# Mutational analysis of a nanobody designed against a DUF5335 protein

The target was a DUF5335 family protein from Pseudonocardia.

Target sequence: MSESGAKSAHDDWRRTLDQLTAEHLGDKVTIELVDPTLGHQHEAEQKPFAYANYDHKDDVVIVAVGQDSPDEPILRHMVWHPKEINVADDPSLPPAFRVVEPDGTTTLVTFFHQTVPA

Starting nanobody sequence: DVQLVESGGGVVQPGGSLRLSCVASGYTSSIFIAGWYRQAPGKEREKVAHIVGSDVTFYADSAKGRFTISRDESKNTVYLQMNSLRPEDTAAYYCRALFRDSDFWYWGQGTLVTVSS

Predicted starting complex, target first:
């Protein structure tokens, strides 16, 4: 694959995550780590969504959440060298996306609608 | 210190237009995410429009087709062009932003928009 093609694929990821960010700002999120061997673990549960972003320079997906108090800093969850980013397309389920790593480890991000906080 | 300062509010007739500005100062990096919110008396604050990066936007249903969010990166400024204004658009309008290197969201103090005949 040419360098041009690789850059285009990474731009698709960045735009996809930027669009999810623009749409879901103000929602709560749950972030789960799904390991093929170790099973499910929660990285964040029902935290204020801040953004999701693909940084092509470092080849990392960043999923950022707020904490219980707005005076506390945003926490960033890093998924290095992603293989796939998939957006859920089943309207009967909560909106979600997942980031798959080369070894099959998957970060699942699920959105839950909330009113805008004060 | 970091500040977001809104301007451009005022009193207009129905069908009129206003352009709101939100100027960011006191931070060394550019705005990553910004949005406009509004709150009418006795109501909850609601989303109006968001922009991520330079050109990825989202609009609430009440704003689609009438309002446009944009930004000027060189001036560290976010705009809301409001056209075809209606009395129900009367509210205090607030800018909210996250800078690229920031761990915190910032809010402006608000600018009042009144649409009345």

All structures and binding outcomes described here were computed, not measured.

## The CDR2 face and the CDR3 loop

The first variant changed F to D at position 58 of the binder (numbered sequentially along each chain), where the CDR2 ring lay against target A22 and E23. Predicted affinity was essentially unchanged, and the starting design remained the baseline. D58 reached the same residues, suggesting that the phenyl ring offered little advantage.

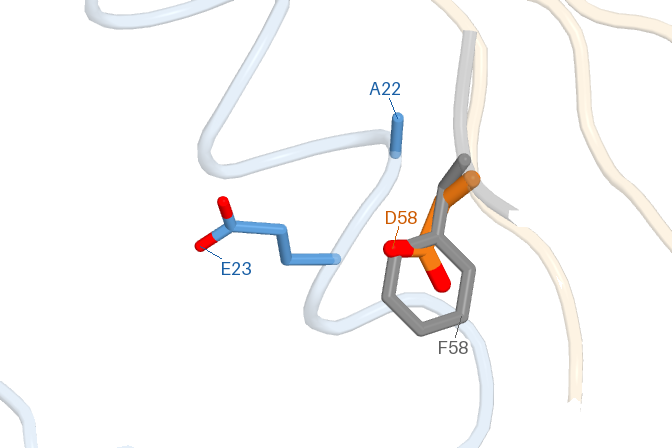
F to D at position 58 beside target A22 and E23, with the old side chain gray, the new one orange and target residues blue. Each close-up shows one of several predicted models, with close polar atoms joined by dashes; some don't hold up in repeat predictions, and the text doesn't count them.

The next variant combined F to L at position 32, D to F at position 103 and F to E at position 104. F32 in CDR1 had contacted target Y51 and N53, and F104 in CDR3 target E72 and P73. D103 had touched target P73, paired its backbone with that of I74 and formed a salt bridge with R76. The combination was expected to hurt greatly. No reliable binding pose emerged, leaving the cause unresolved.

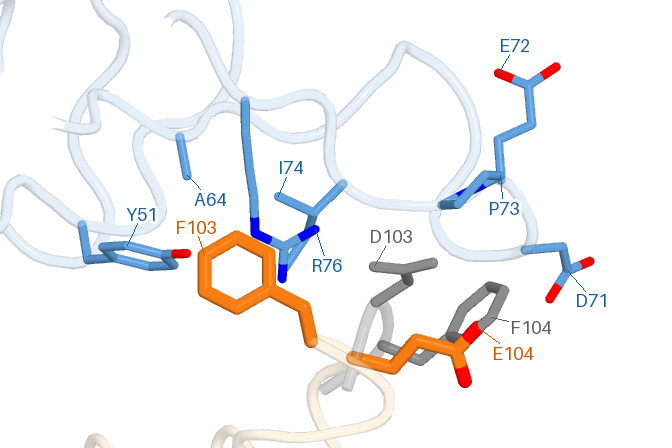
D to F at position 103 and F to E at position 104, overlaid on the baseline pose near target E72, P73 and R76.

H to W at position 50 was tested with D to I at position 103 and F to K at position 104. H50 in CDR2 had hydrogen-bonded to the backbone of target A22 and touched L25. These mutations were predicted to destabilize the complex. W50 kept only the L25 contact, I103 lost the salt bridge, and K104 merely grazed target I74. Any of these losses could have contributed.

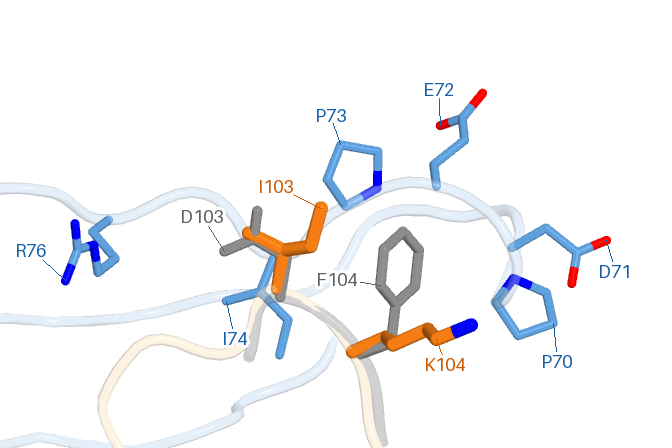
D to I at position 103 and F to K at position 104, near target P73, I74 and R76.

A single mutation, F to W at position 58, enlarged the ring facing target A22 and E23. It was expected to enhance affinity and became the baseline. W58 kept both contacts, binder H50 added packing against target A22, and framework K47 gained a contact with target G26 and a salt bridge with D27. The larger indole may have seated this face more snugly at the end of the target helix.

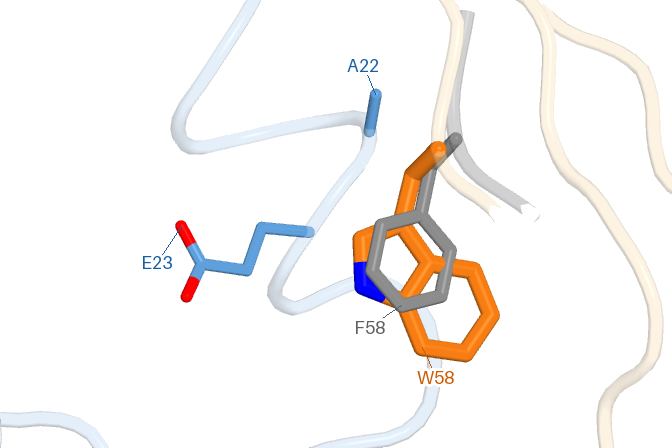
F to W at position 58, beside target A22 and E23.

## The target helix and its surroundings

On the W58 baseline, V to F at position 52 was joined by T to V at position 57 and R to I at position 96. V52 had nestled against target D18, T21 and A22, while T57 and R96 only brushed target A22 and L25, respectively. A large reduction in affinity was predicted. The binder could not be placed with confidence; one possibility was that phenylalanine crowded the helix.

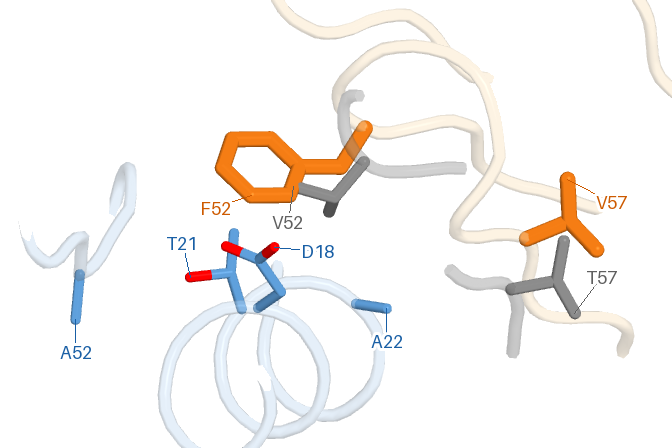
V to F at position 52 and T to V at position 57, near target D18, T21 and A22.

Another variant carried H to K at position 50, V to I at position 56 and R to I at position 96. H50 had engaged target A22 and L25, V56 had touched target D18 and Q19, and R96 had skimmed L25. The set was predicted to destabilize the complex severely. The pose shifted, with K50 losing the A22 hydrogen bond and forming a salt bridge with target D68, while binder K47 lost its hydrogen bond to L25. I56 kept its partners. Losing the histidine's anchor may have let the binder slip.

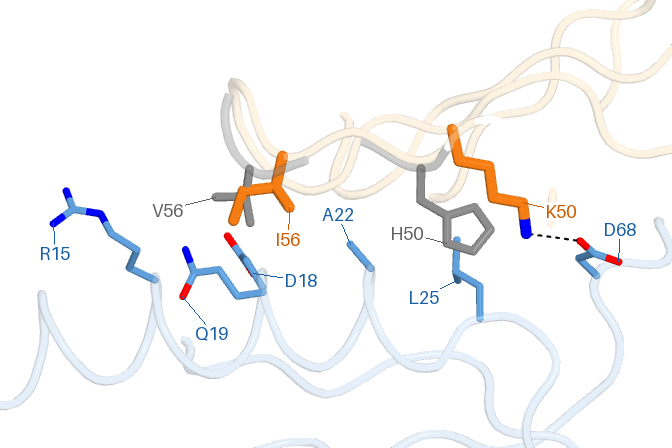
V to I at position 56 and H to K at position 50, with target D18, Q19, L25 and D68.

V to E at position 56 came with D to S at position 103 and F to I at position 104. V56 had rested on target D18 and Q19, D103 had engaged P73, I74 and R76, and F104 had covered D71 through P73. Together they were expected to reduce affinity sharply, and no dependable pose was found. A glutamate beside the acidic target D18 may have been repelled, though the CDR3 mutations could also have mattered.

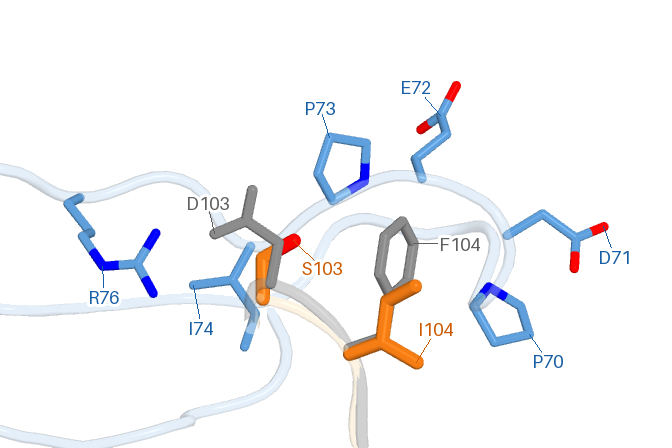
D to S at position 103 and F to I at position 104, overlaid on the baseline pose near target D71 through I74 and R76.

In CDR1, F to Y at position 32 and I to K at position 33 accompanied V to I at position 56 in CDR2. Both CDR1 residues had contacted target Y51, with I33 also reaching L25, while V56 lay on the helix. This variant was expected to hurt badly, and its pose was uncertain. Placing a lysine charge against hydrophobic residues was a plausible cause, though not an isolated one.

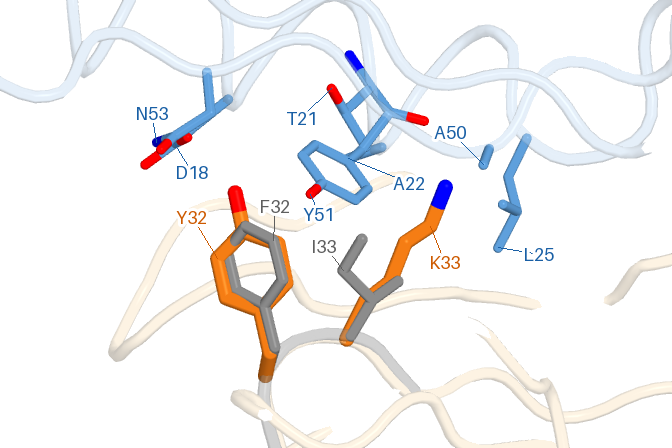
I to K at position 33 and F to Y at position 32, overlaid on the baseline pose near target L25, Y51 and N53.

## CDR3 and the neighboring loops

W to S at position 58 was combined with D to T at position 103 and F to Y at position 104. W58 had covered target A22 and E23, and the CDR3 pair had lain along target D71 through I74 and R76. The complex was predicted to be strongly destabilized. S58 reached only A22, Y104 only P73, and both T103 and binder K47 lacked the earlier salt bridges. Two separate patches had probably weakened at once.

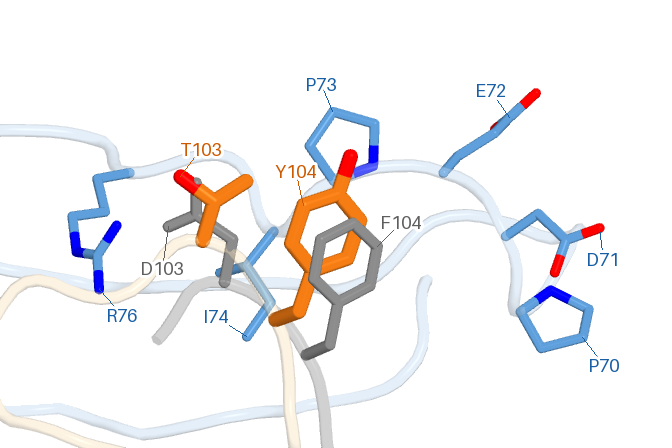
F to Y at position 104 and D to T at position 103, near target E72, P73, I74 and R76.

S to T at position 102 altered a residue whose backbone had hydrogen-bonded to target R76. The mutation was expected neither to help nor to hurt, and was not kept. T102 made only glancing contact with R76, suggesting that the bond contributed little.

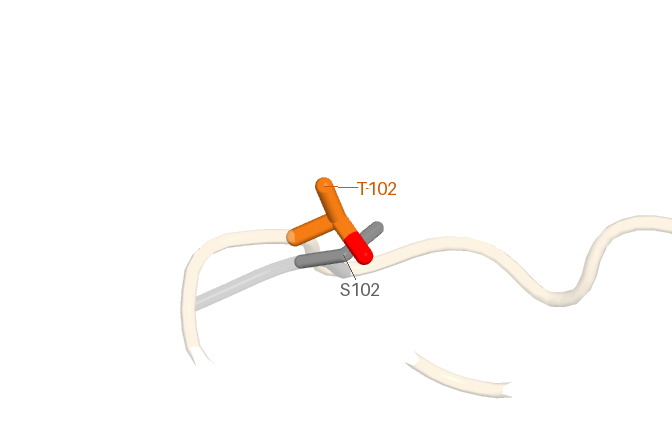
S to T at position 102, with no target residue near enough to be drawn.

W to I at position 105 replaced a CDR3 ring that had rested on target L25 and A50. Predicted affinity stayed about level, and the baseline was retained. I105 only grazed target I74, and framework W107 lost target V116, but binder R96 settled against L25. That new contact may have offset the losses.

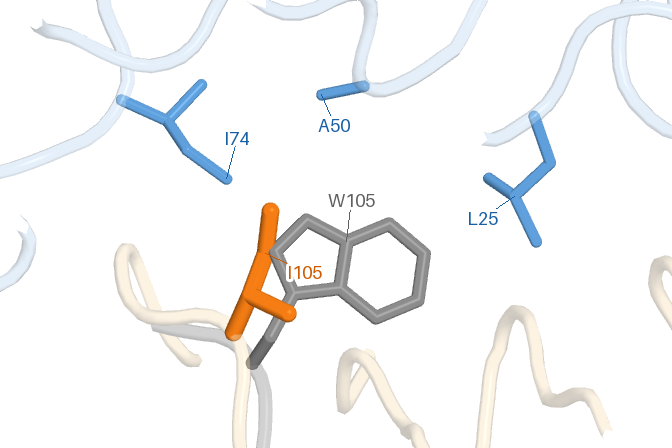
W to I at position 105, near target L25, A50 and I74.

One variant spanned all three loops, with F to E at position 32, D to N at position 55 and F to L at position 104. F32 had touched target Y51, D55 had formed a salt bridge with target R15, and F104 had covered D71 through P73. It was expected to reduce affinity greatly. Without a trustworthy pose, the loss of two aromatic rings was only a candidate explanation.

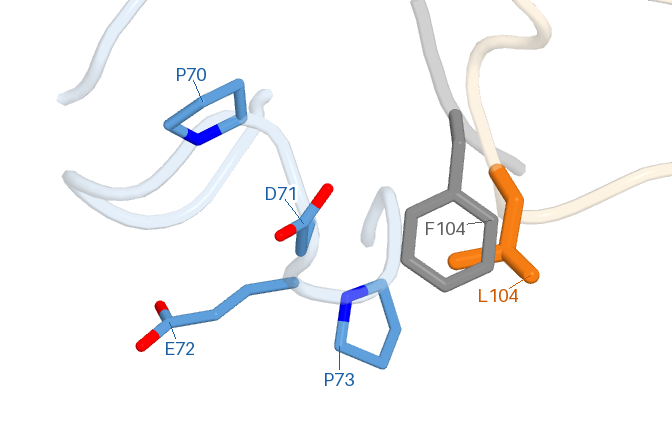
F to L at position 104, beside target P70 through P73.

I to W at position 33, V to H at position 52 and V to R at position 56 were introduced together. I33 had met target L25 and Y51, and the valines had lined the helix at D18, Q19, T21 and A22. Severe destabilization was predicted, with no well-defined binding mode. Three larger side chains may have exceeded the available room.

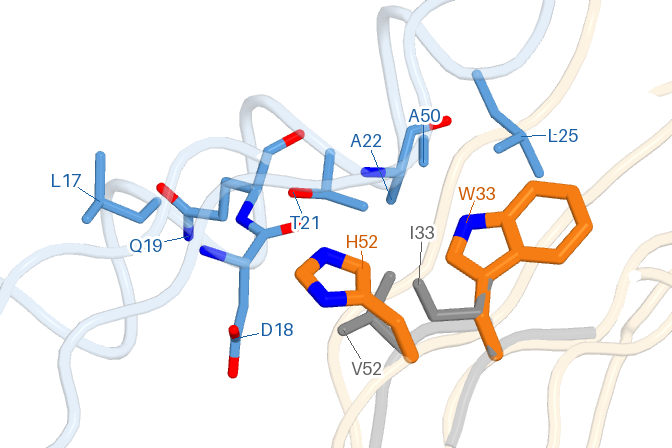
V to H at position 52 and I to W at position 33, overlaid on the baseline pose near target D18, T21, A22 and L25.

D to F at position 103 was then tested alone, replacing the aspartate that had engaged target P73, I74 and R76. It was expected to hurt. F103 preserved the P73 contact and the backbone bond to I74, but leaned on R76 without pairing charges. Binder K47, H50 and W107 each lost a packing contact. Either the missing salt bridge or the ring's bulk could have been responsible.

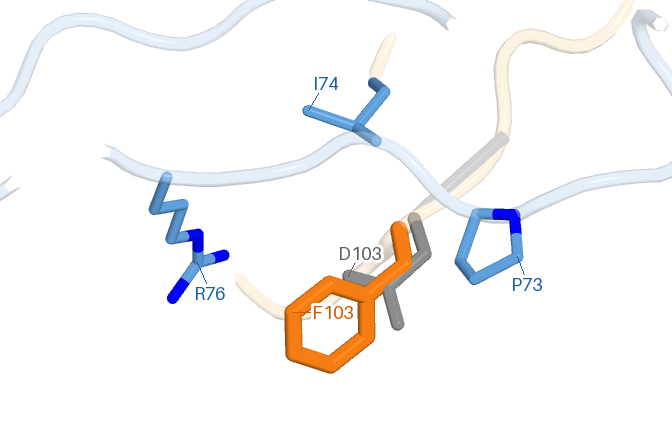
D to F at position 103, beside target P73, I74 and R76.

## The helix face and the region around target R76

W to I at position 58 accompanied S to D at position 102 and D to I at position 103. W58 had faced target A22 and E23, and both CDR3 residues had bonded to target R76. The mutations were expected to reduce affinity substantially. Local contacts survived apart from the R76 salt bridge, but binder K47 lost target G26 and D27, and H50 lost its hydrogen bond to A22. This was consistent with W58 supporting its neighbors, although its share was not isolated.

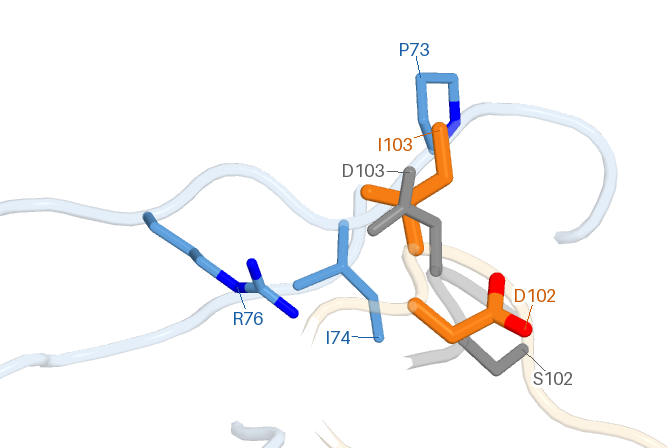
D to I at position 103 and S to D at position 102, near target P73, I74 and R76.

W to F at position 58 restored the original ring against target A22 and E23, alongside S to G at position 54 and D to N at position 101, two sites without lasting target contacts. This variant was predicted to destabilize the complex. F58 kept both partners, and G54 and N101 remained unengaged. Binder K47 traded its contact with target G26 for a hydrogen bond to the E23 backbone. Given the earlier single mutation at position 58, losing the indole was the likeliest cause.

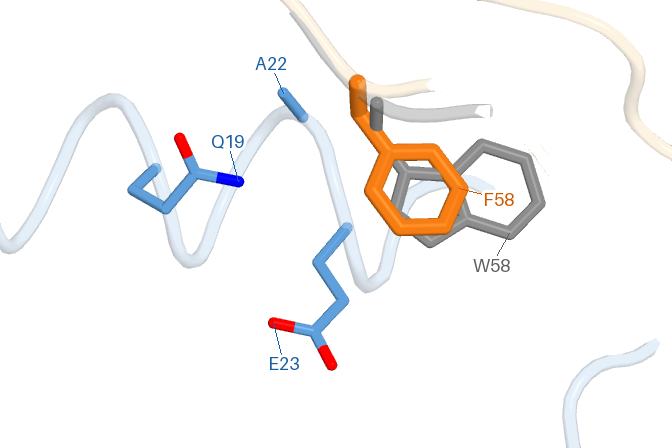
W to F at position 58, near target Q19, A22 and E23.

V to Y at position 52 was combined with R to H at position 96 and F to G at position 104. V52 had sat against target D18, T21 and A22, R96 had brushed L25, and F104 had spanned D71 through P73. The set was expected to hurt severely, and the pose was unresolved. Every variant enlarging position 52 had fared similarly, hinting at limited space, though each carried other mutations.

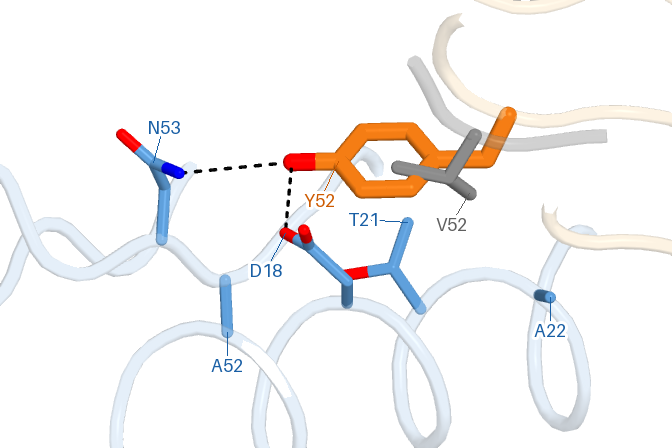
V to Y at position 52, near target D18, T21 and A22.

S to E at position 54, V to T at position 56 and S to P at position 102 formed the next variant. S54 had lacked a stable partner, V56 had touched target D18 and Q19, and the S102 backbone had bonded to target R76. The combination was predicted to stabilize the complex and became the baseline. T56 kept the helix contacts, while E54 and P102 made no persistent ones. Binder D103 left target P73, and framework Y37, E44 and K47 reached target P117, V116 and Q114, respectively. Threonine may have suited the polar helix surface, and proline may have reshaped CDR3, but their contributions could not be separated.

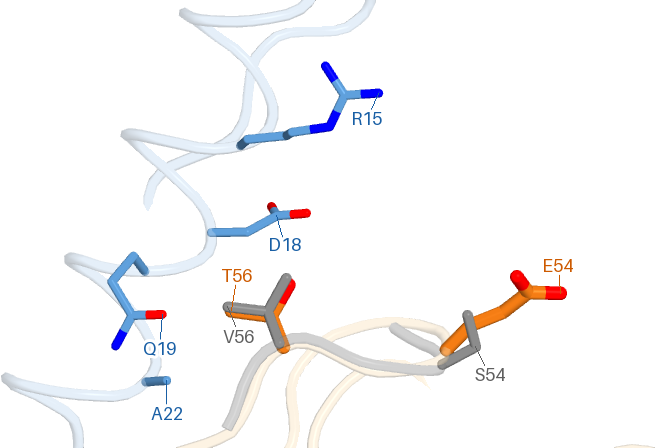
V to T at position 56 and S to E at position 54, near target R15, D18 and Q19.

On that baseline, CDR3 received D to G at position 101, D to S at position 103 and W to F at position 105. Both aspartates had formed salt bridges with target R76, D103 had also engaged Y51 and I74, and W105 had touched target L25 and I74. These mutations were expected to enhance affinity and were kept. G101 had no lasting partner, S103 regained target P73 and the backbone bond to I74, and F105 contacted L25, A50 and I74. Framework R45 and K47 met target V116. A better-seated loop may have outweighed the lost salt bridges, although no single mutation could be credited.

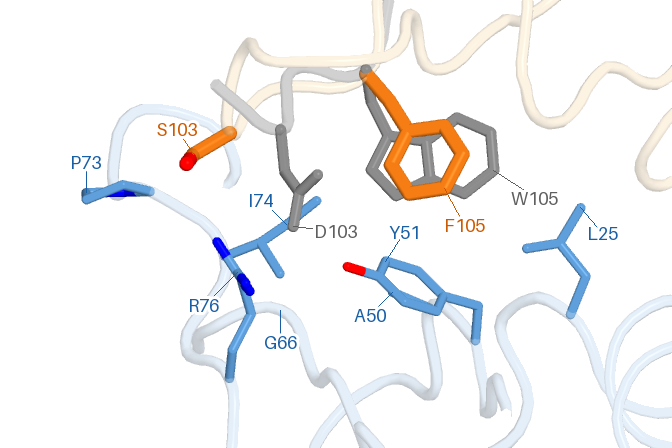
D to S at position 103 and W to F at position 105, near target L25, A50, P73 and I74.

## The whole interface

This last variant was the best overall, with predicted binding far better than that of the starting design. It carried E54, T56, W58, G101, P102, S103 and F105.

Final nanobody sequence: DVQLVESGGGVVQPGGSLRLSCVASGYTSSIFIAGWYRQAPGKEREKVAHIVGEDTTWYADSAKGRFTISRDESKNTVYLQMNSLRPEDTAAYYCRALFRGPSFFYWGQGTLVTVSS

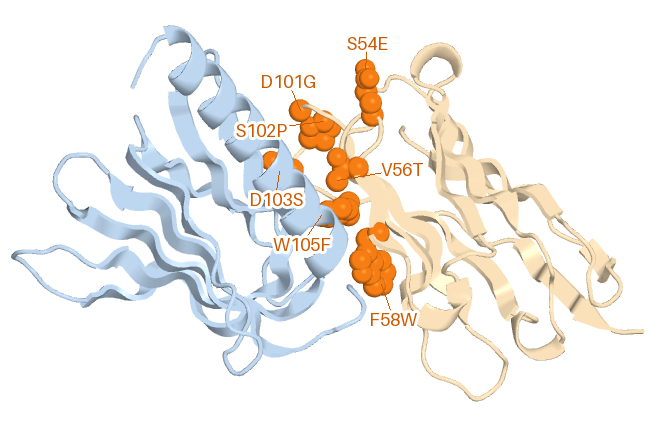
The final complex, with the target pale blue, the binder pale orange and side chains that differ from the start shown as orange spheres.

Against the target helix from D18 to E23, the predictions favored tryptophan at binder position 58, the only gain isolated by a single mutation. Beside it they favored a hydrogen-bonding histidine at 50 and compact residues at 52 and 56. Hydrophobic binder residues F32, I33, L98 and F105 covered the patch around target L25, Y51 and I74, with position 105 tolerating several nonpolar sizes. Along the target loop from D71 to I74, the preferred design had phenylalanine at 104 and a small polar residue at 103, whose backbone paired with I74; a salt bridge to target R76 was dispensable in that setting. The framework also took part, with K47 pairing with target D27, and Y37, R45 and W107 holding the target's C-terminal tail.

The predictions disfavored a bulky hydrophobic residue at position 103. On the weaker evidence of combined mutations, they also argued against enlarging position 52, replacing H50 or F104, and placing charges at positions 32, 33 or 56.